Researcher: The starting design is a nanobody against a stress-response A/B barrel domain-containing protein from Bacillota.

Target sequence: MKHIVLIKLKERTEENQSAVAGILKKMNVLTIPYVHSFYVGEDFLNSDRSYDVLLEVDLDKNDLEKYASNPFHLMIKKEFAPYMDHSVTIDVD

Starting nanobody: DVQLVESGGGLVQPGGSLRLSCAASESLSGINVVAWYRQGPGEQRELVAVIARGGIQMYADSVKGRFTISRDNAKNMVYLLMSNLRPEDTAVYYCNRDEDGPWGQGTQVTVSS

Numbering runs sequentially along each chain, not by an antibody scheme. How does it sit?

Modeller: All structures and binding changes here are computed predictions, unconfirmed by measurement. The nanobody's Val33, Ala35, Leu47 and Val50 cover a hydrophobic helical patch formed by the target's Pro71, Phe72 and Met75. In CDR2, Ala52 and Ile56 meet target Thr31 and Phe72, while Met58 stretches along the helix. Asn32 in CDR1 rests on the target's loop residue Pro33.

Researcher: The first round combines M58L in CDR2 with D98Y in CDR3. What happens?

Modeller: The pair is predicted to impair binding. In the parent sequence, Met58 lies against target Lys26, Phe72, Met75, Ile76 and Glu79, and Asp98 grazes target Lys66, Asn70 and Pro71. The variant has no reliable placement, so its contacts cannot explain the result.

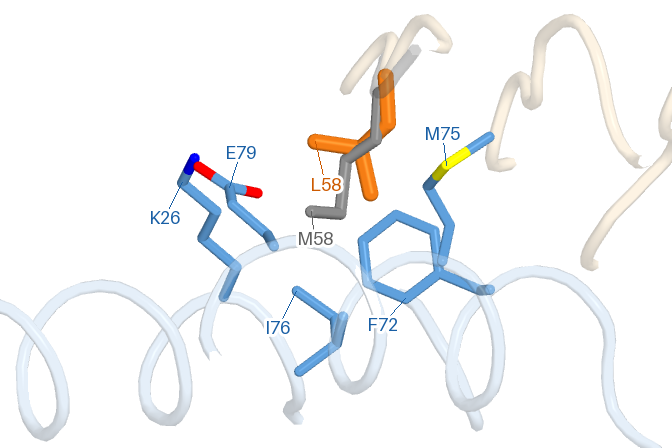
M58L near target Lys26, Phe72, Met75, Ile76 and Glu79, with the old side chain gray, the new one orange and target residues blue. Dashes in these pictures mark polar contacts in a single prediction; the description keeps to bonds found in a majority of the models.

Researcher: What about A35Y, I56L and D98E?

Modeller: They are predicted to be deleterious, and the binding position is uncertain. Ala35 sits against target Pro71, where a tyrosine may lack room. Leu56 also shifts the branching of a side chain facing target Phe72, and Glu98 lengthens an acid, so no single cause stands out.

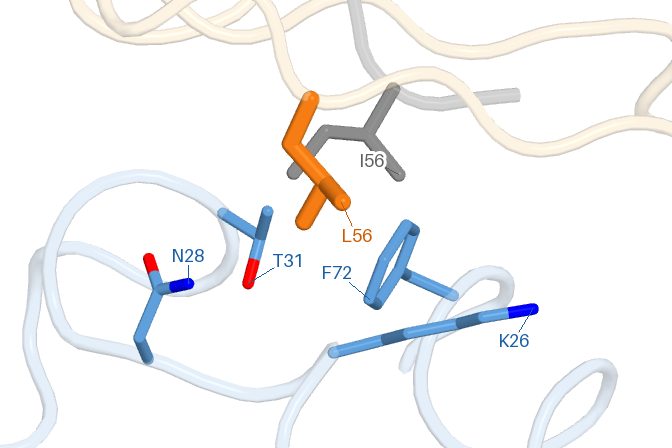
I56L beside target Lys26, Asn28, Thr31 and Phe72.

Researcher: And A52F, I56M and D98S?

Modeller: Predicted binding is impaired, with no dependable structure. Ala52 and Ile56 share target Thr31 and Phe72, so a phenyl ring could crowd that corner, though the other substitutions may contribute.

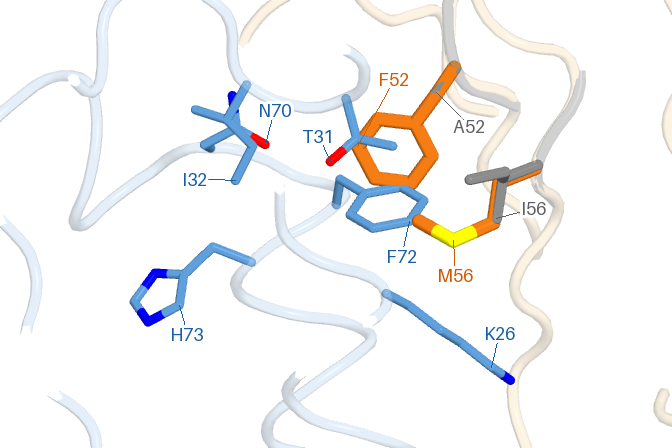
A52F and I56M overlaid on the earlier pose, near target Thr31, Phe72 and His73.

Researcher: What does A52S do alone?

Modeller: It is predicted to be deleterious, and the complex is poorly defined. Serine adds only a hydroxyl to the methyl that meets target Thr31 and Phe72. I infer a snug site where a polar group is hard to satisfy.

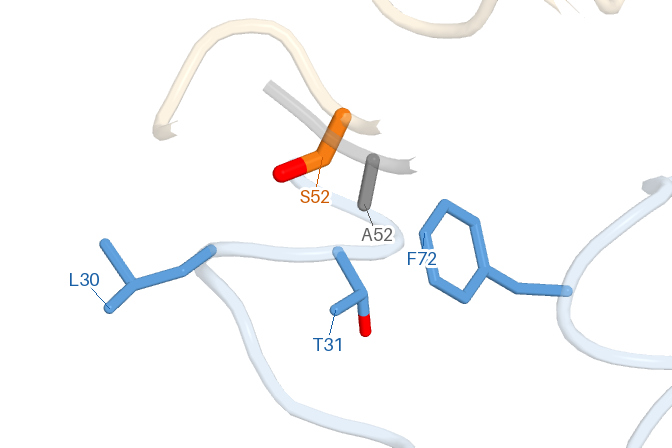
A52S with target Leu30, Thr31 and Phe72.

Researcher: Next come N32D, M58L and D98Y together.

Modeller: These are predicted to improve binding greatly, giving a new parent sequence. Tyr98 spreads over target Lys66, Ser69, Asn70 and Pro71, offering much more surface than aspartate. Leu58 keeps the hydrophobic contacts with target Phe72, Met75 and Ile76 but leaves the charged Lys26 and Glu79. The binder's Val33 gains target Pro71, and its Glu99 gains target Leu74.

Only N32D separates this from the first round, so it matters in this combination. The contacts do not say why, since Asp32 rests on target Pro33 just as asparagine does.

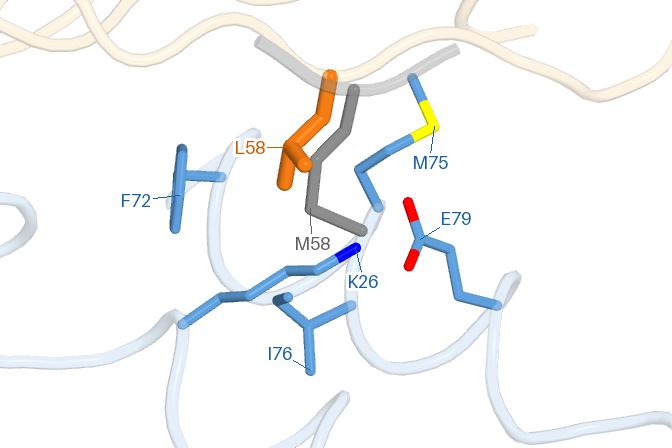
M58L among target Lys26, Phe72, Met75, Ile76 and Glu79.

Researcher: How does Y98F compare with that parent sequence?

Modeller: It is predicted to impair binding. Phe98 only brushes target Lys66, Ser69 and Pro71 and loses Asn70, although the binder's Glu99 picks up target Ser69. The missing hydroxyl may help seat the ring on this polar edge.

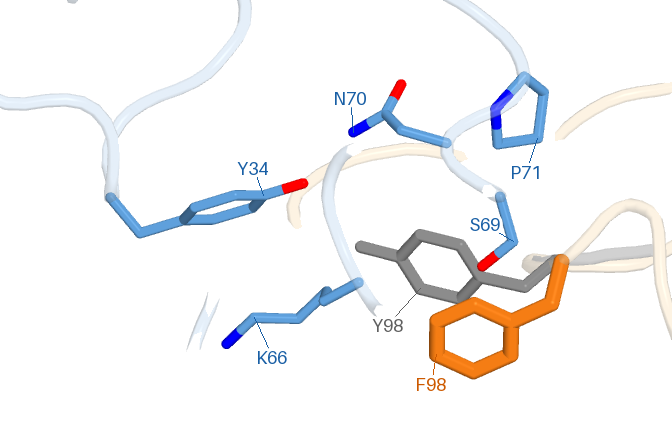
Y98F beside target Tyr34, Lys66, Ser69, Asn70 and Pro71.

Researcher: What about G54S in CDR2?

Modeller: G54S is predicted to be beneficial and joins the parent sequence. Glycine hardly reaches the target's loop residue Leu30, whereas serine packs against it and hydrogen-bonds to its backbone. The binder's Ile56 now meets Leu30 too. A small polar side chain seems to suit a loop offering both a backbone partner and a nonpolar surface.

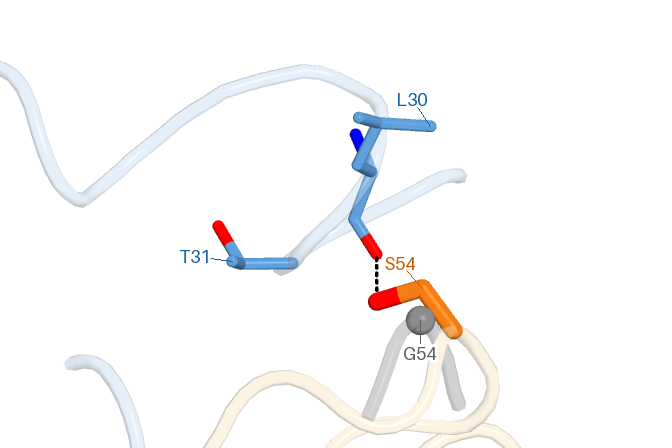
G54S next to target Leu30 and Thr31.

Researcher: The next round has D32F, I56D and Y59L.

Modeller: The set is predicted to be deleterious. Phe32 adds target Tyr34 to its Pro33 contact, and position 59 still only skims target Met75 and Glu79. Asp56 loses target Leu30 and puts a charge beside Phe72, which may be costly. The binder also loses Ser54's hydrogen bond and Tyr98's contacts with target Lys66 and Ser69.

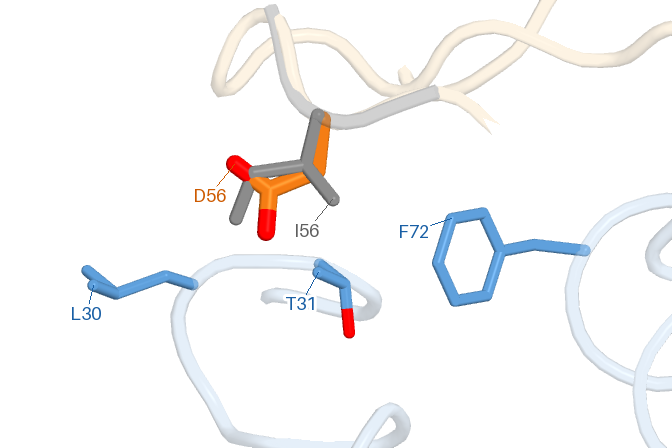
I56D near target Leu30, Thr31 and Phe72.

Researcher: And Y98I with E99A?

Modeller: Together they are predicted to impair binding severely, leaving no trustworthy placement. They remove both the ring covering target Lys66, Ser69, Asn70 and Pro71 and the long side chain reaching target Leu74, which plausibly loosens CDR3.

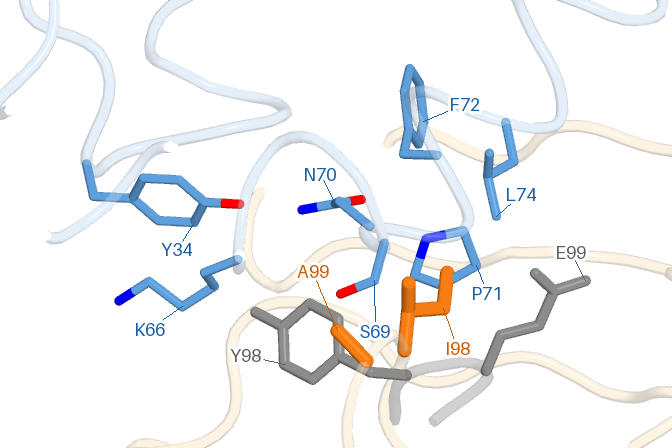
Y98I and E99A overlaid on the earlier pose, near target Lys66, Ser69, Asn70, Pro71 and Leu74.

Researcher: How do D32Q, V50Y and A52V fare?

Modeller: They are predicted to be strongly deleterious, with the orientation unresolved. Val50 sits centrally on target Pro71, Phe72 and Met75, and Ala52 adjoins it, so enlarging both may hold the surfaces apart. Replacing Asp32 at target Pro33 could also count.

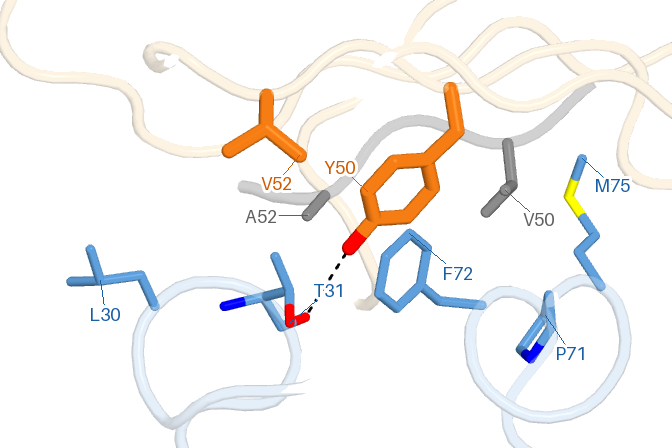
V50Y and A52V facing target Thr31, Pro71, Phe72 and Met75.

Researcher: What about A52Y, S54H and Y59L?

Modeller: Again, predicted binding is heavily impaired, and no clear complex emerges. Rings replace the small residues fitted against target Leu30, Thr31 and Phe72. Crowding is a reasonable guess, though the peripheral Y59L cannot be excluded.

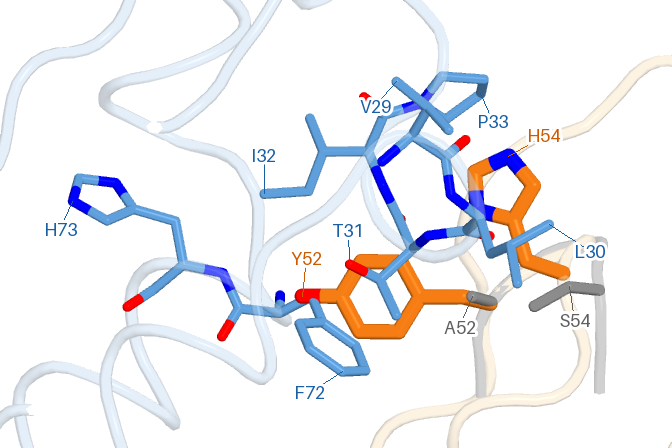
A52Y and S54H overlaid on the earlier pose, around target Leu30, Thr31, Pro33 and Phe72.

Researcher: Now R53S and I56S, both in CDR2.

Modeller: This pair is predicted to improve binding, and both enter the parent sequence. Position 53 trades a glancing contact with target Pro33 for one with Leu30. Ser56 keeps target Phe72 but gives up Leu30 and Thr31, and Ser54 loses its hydrogen bond. Across the interface, however, the binder's Tyr98 gains hydrogen bonds to target Tyr34 and Asn70. A slimmer CDR2 may let the nanobody settle differently, but neither substitution can be credited alone.

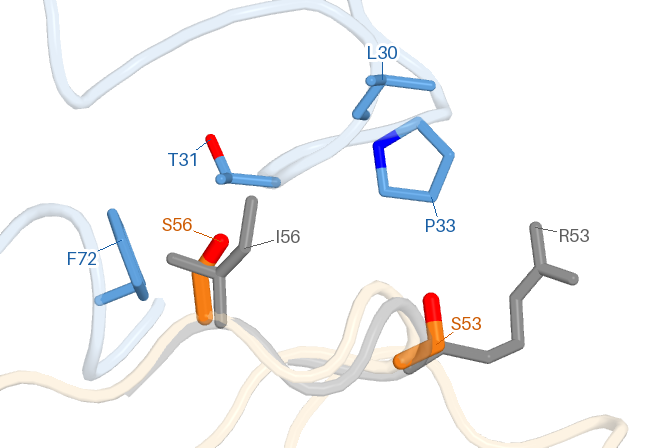
I56S and R53S with target Leu30, Thr31, Pro33 and Phe72.

Researcher: What follows from S53G, L58H and Y98R?

Modeller: They are predicted to be highly deleterious. Gly53 makes no lasting contact. The more polar His58 meets target Lys26 and Met75 but loses Phe72 and Ile76, and Ser56 also leaves Phe72. Arg98 replaces tyrosine's packing and hydrogen bonds with a bond to target Ser69. A new backbone hydrogen bond from the binder's Glu99 to Ser69 apparently cannot compensate.

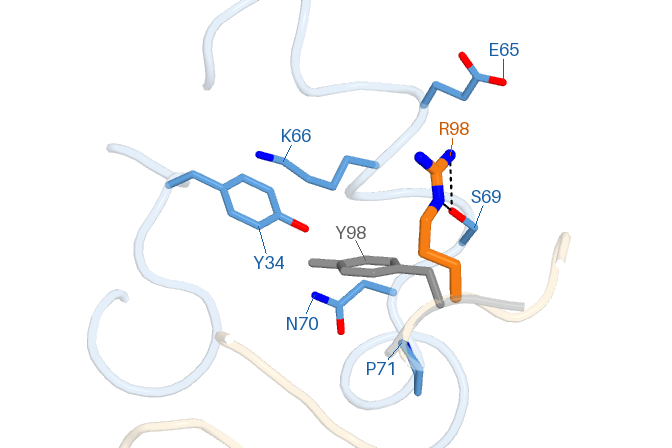
Y98R near target Tyr34, Lys66, Ser69, Asn70 and Pro71.

Researcher: And V33I by itself, in CDR1?

Modeller: It is predicted to impair binding sharply. Valine in this parent sequence rests on target Pro71, and isoleucine keeps that contact while adding Phe72. The contacts do not explain the loss, though the extra carbon may strain a close fit.

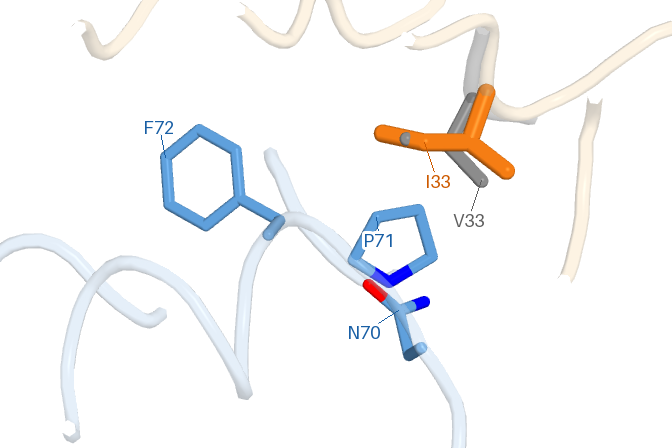
V33I against target Asn70, Pro71 and Phe72.

Researcher: What about V33L, S53T and R97H?

Modeller: The trio is predicted to be strongly deleterious and has no credible docking position. Ser53 and Arg97 only graze target Leu30 and Pro71, respectively. Leucine, like isoleucine, enlarges position 33 against Pro71, which makes it a suspect without isolating it.

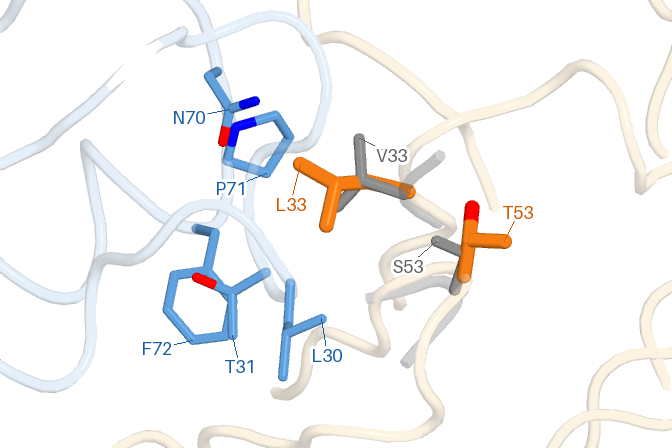
V33L and S53T near target Leu30, Thr31, Pro71 and Phe72.

Researcher: How does L58M with Y98I do?

Modeller: Predicted binding is greatly impaired. Met58 regains target Lys26 and Glu79 while keeping leucine's partners. Ile98, however, loses the hydrogen bonds to target Tyr34 and Asn70 and only skims Ser69 and Pro71. That looks the likelier cause, since isoleucine has neither a flat ring nor a hydroxyl.

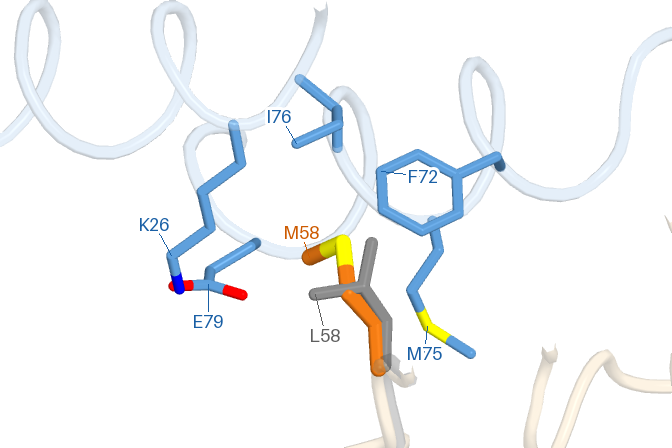
L58M along target Lys26, Phe72, Met75, Ile76 and Glu79.

Researcher: And E99I alone?

Modeller: It is predicted to be very deleterious, with no secure placement. Glu99 lies against target Leu74, but a hydrophobic neighbour evidently does not guarantee a gain from isoleucine. Glutamate's reach, charge or effect on the shape of CDR3 could each matter.

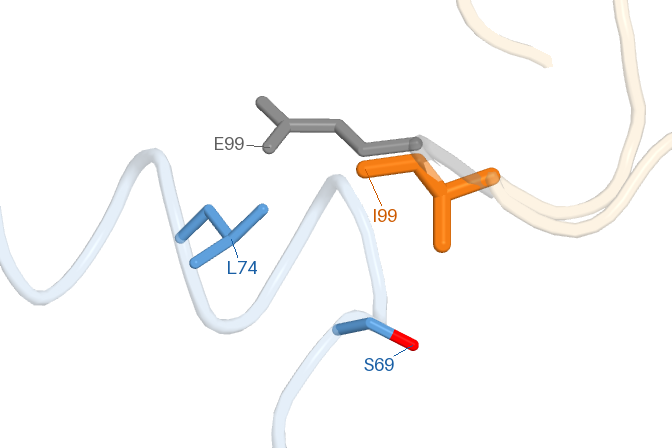
E99I beside target Ser69 and Leu74.

Researcher: What about A35I and Y98M?

Modeller: They are predicted to impair binding substantially, and the arrangement is uncertain. Isoleucine adds bulk where Ala35 meets target Pro71, while methionine cannot reproduce tyrosine's hydrogen bonds to target Tyr34 and Asn70. Either could be responsible.

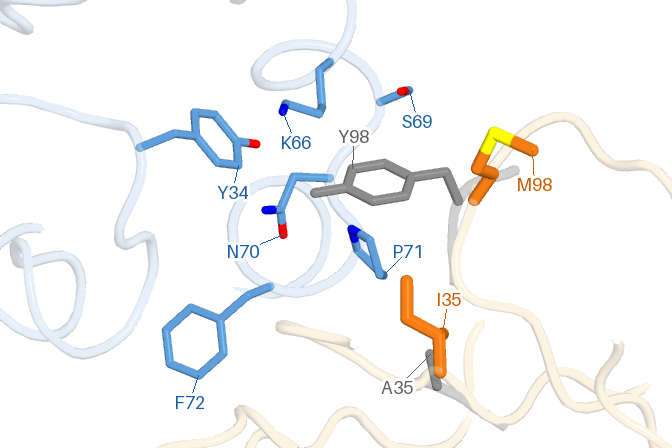
Y98M and A35I overlaid on the earlier pose, near target Tyr34, Asn70, Pro71 and Phe72.

Researcher: And S54M with Y98N?

Modeller: That pair is predicted to be deleterious. Met54 keeps serine's contact with target Leu30. Asn98 is polar but seems too short, losing tyrosine's hydrogen bonds and only brushing target Ser69 and Pro71. The binder's Glu99 gains packing and a backbone hydrogen bond with Ser69, apparently too little in return.

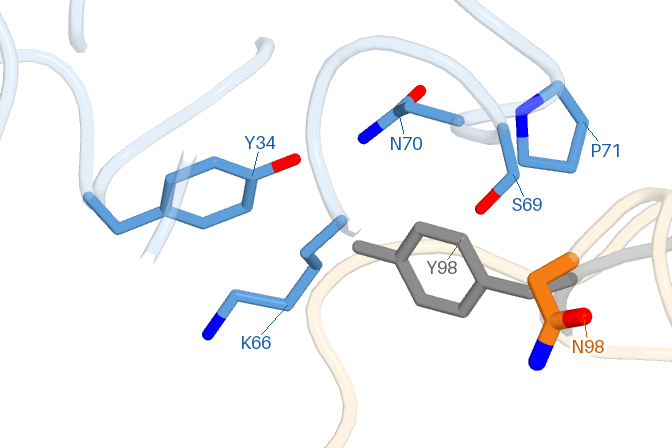
Y98N with target Tyr34, Lys66, Ser69, Asn70 and Pro71.

Researcher: Which design comes out best overall?

Modeller: The one carrying N32D, R53S, G54S, I56S, M58L and D98Y. It is predicted to bind far better than the start, with a confidently modelled interface.

Final nanobody: DVQLVESGGGLVQPGGSLRLSCAASESLSGIDVVAWYRQGPGEQRELVAVIASSGSQLYADSVKGRFTISRDNAKNMVYLLMSNLRPEDTAVYYCNRYEDGPWGQGTQVTVSS

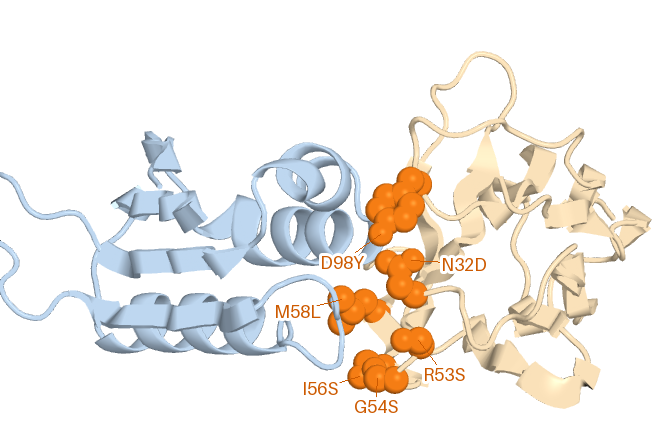
The whole final complex, with the target pale blue, the binder pale orange and side chains that differ from the start as orange spheres.

Researcher: So what does this target want from a binder?

Modeller: The predictions favor a close, nonpolar fit over target Pro71, Phe72 and Met75, supplied by the binder's Val33, Ala35, Leu47, Val50, Ala52 and Leu58. At the polar edge they favor Tyr98, whose ring packs while its hydroxyl offers hydrogen bonding near target Tyr34 and Asn70, with Glu99 kept beside target Leu74. Small serines suit CDR2 near target Leu30 and Phe72, with support for Ser54 alone and for Ser53 and Ser56 as a pair. Asp32 at target Pro33 is favored in company with Leu58 and Tyr98.

They argue against enlarging Val33, adding a hydroxyl at position 52, removing the one at 98, or placing isoleucine at 99. Bulk at positions 35, 50 and 52 also looks unfavorable, although that evidence comes only from combined substitutions.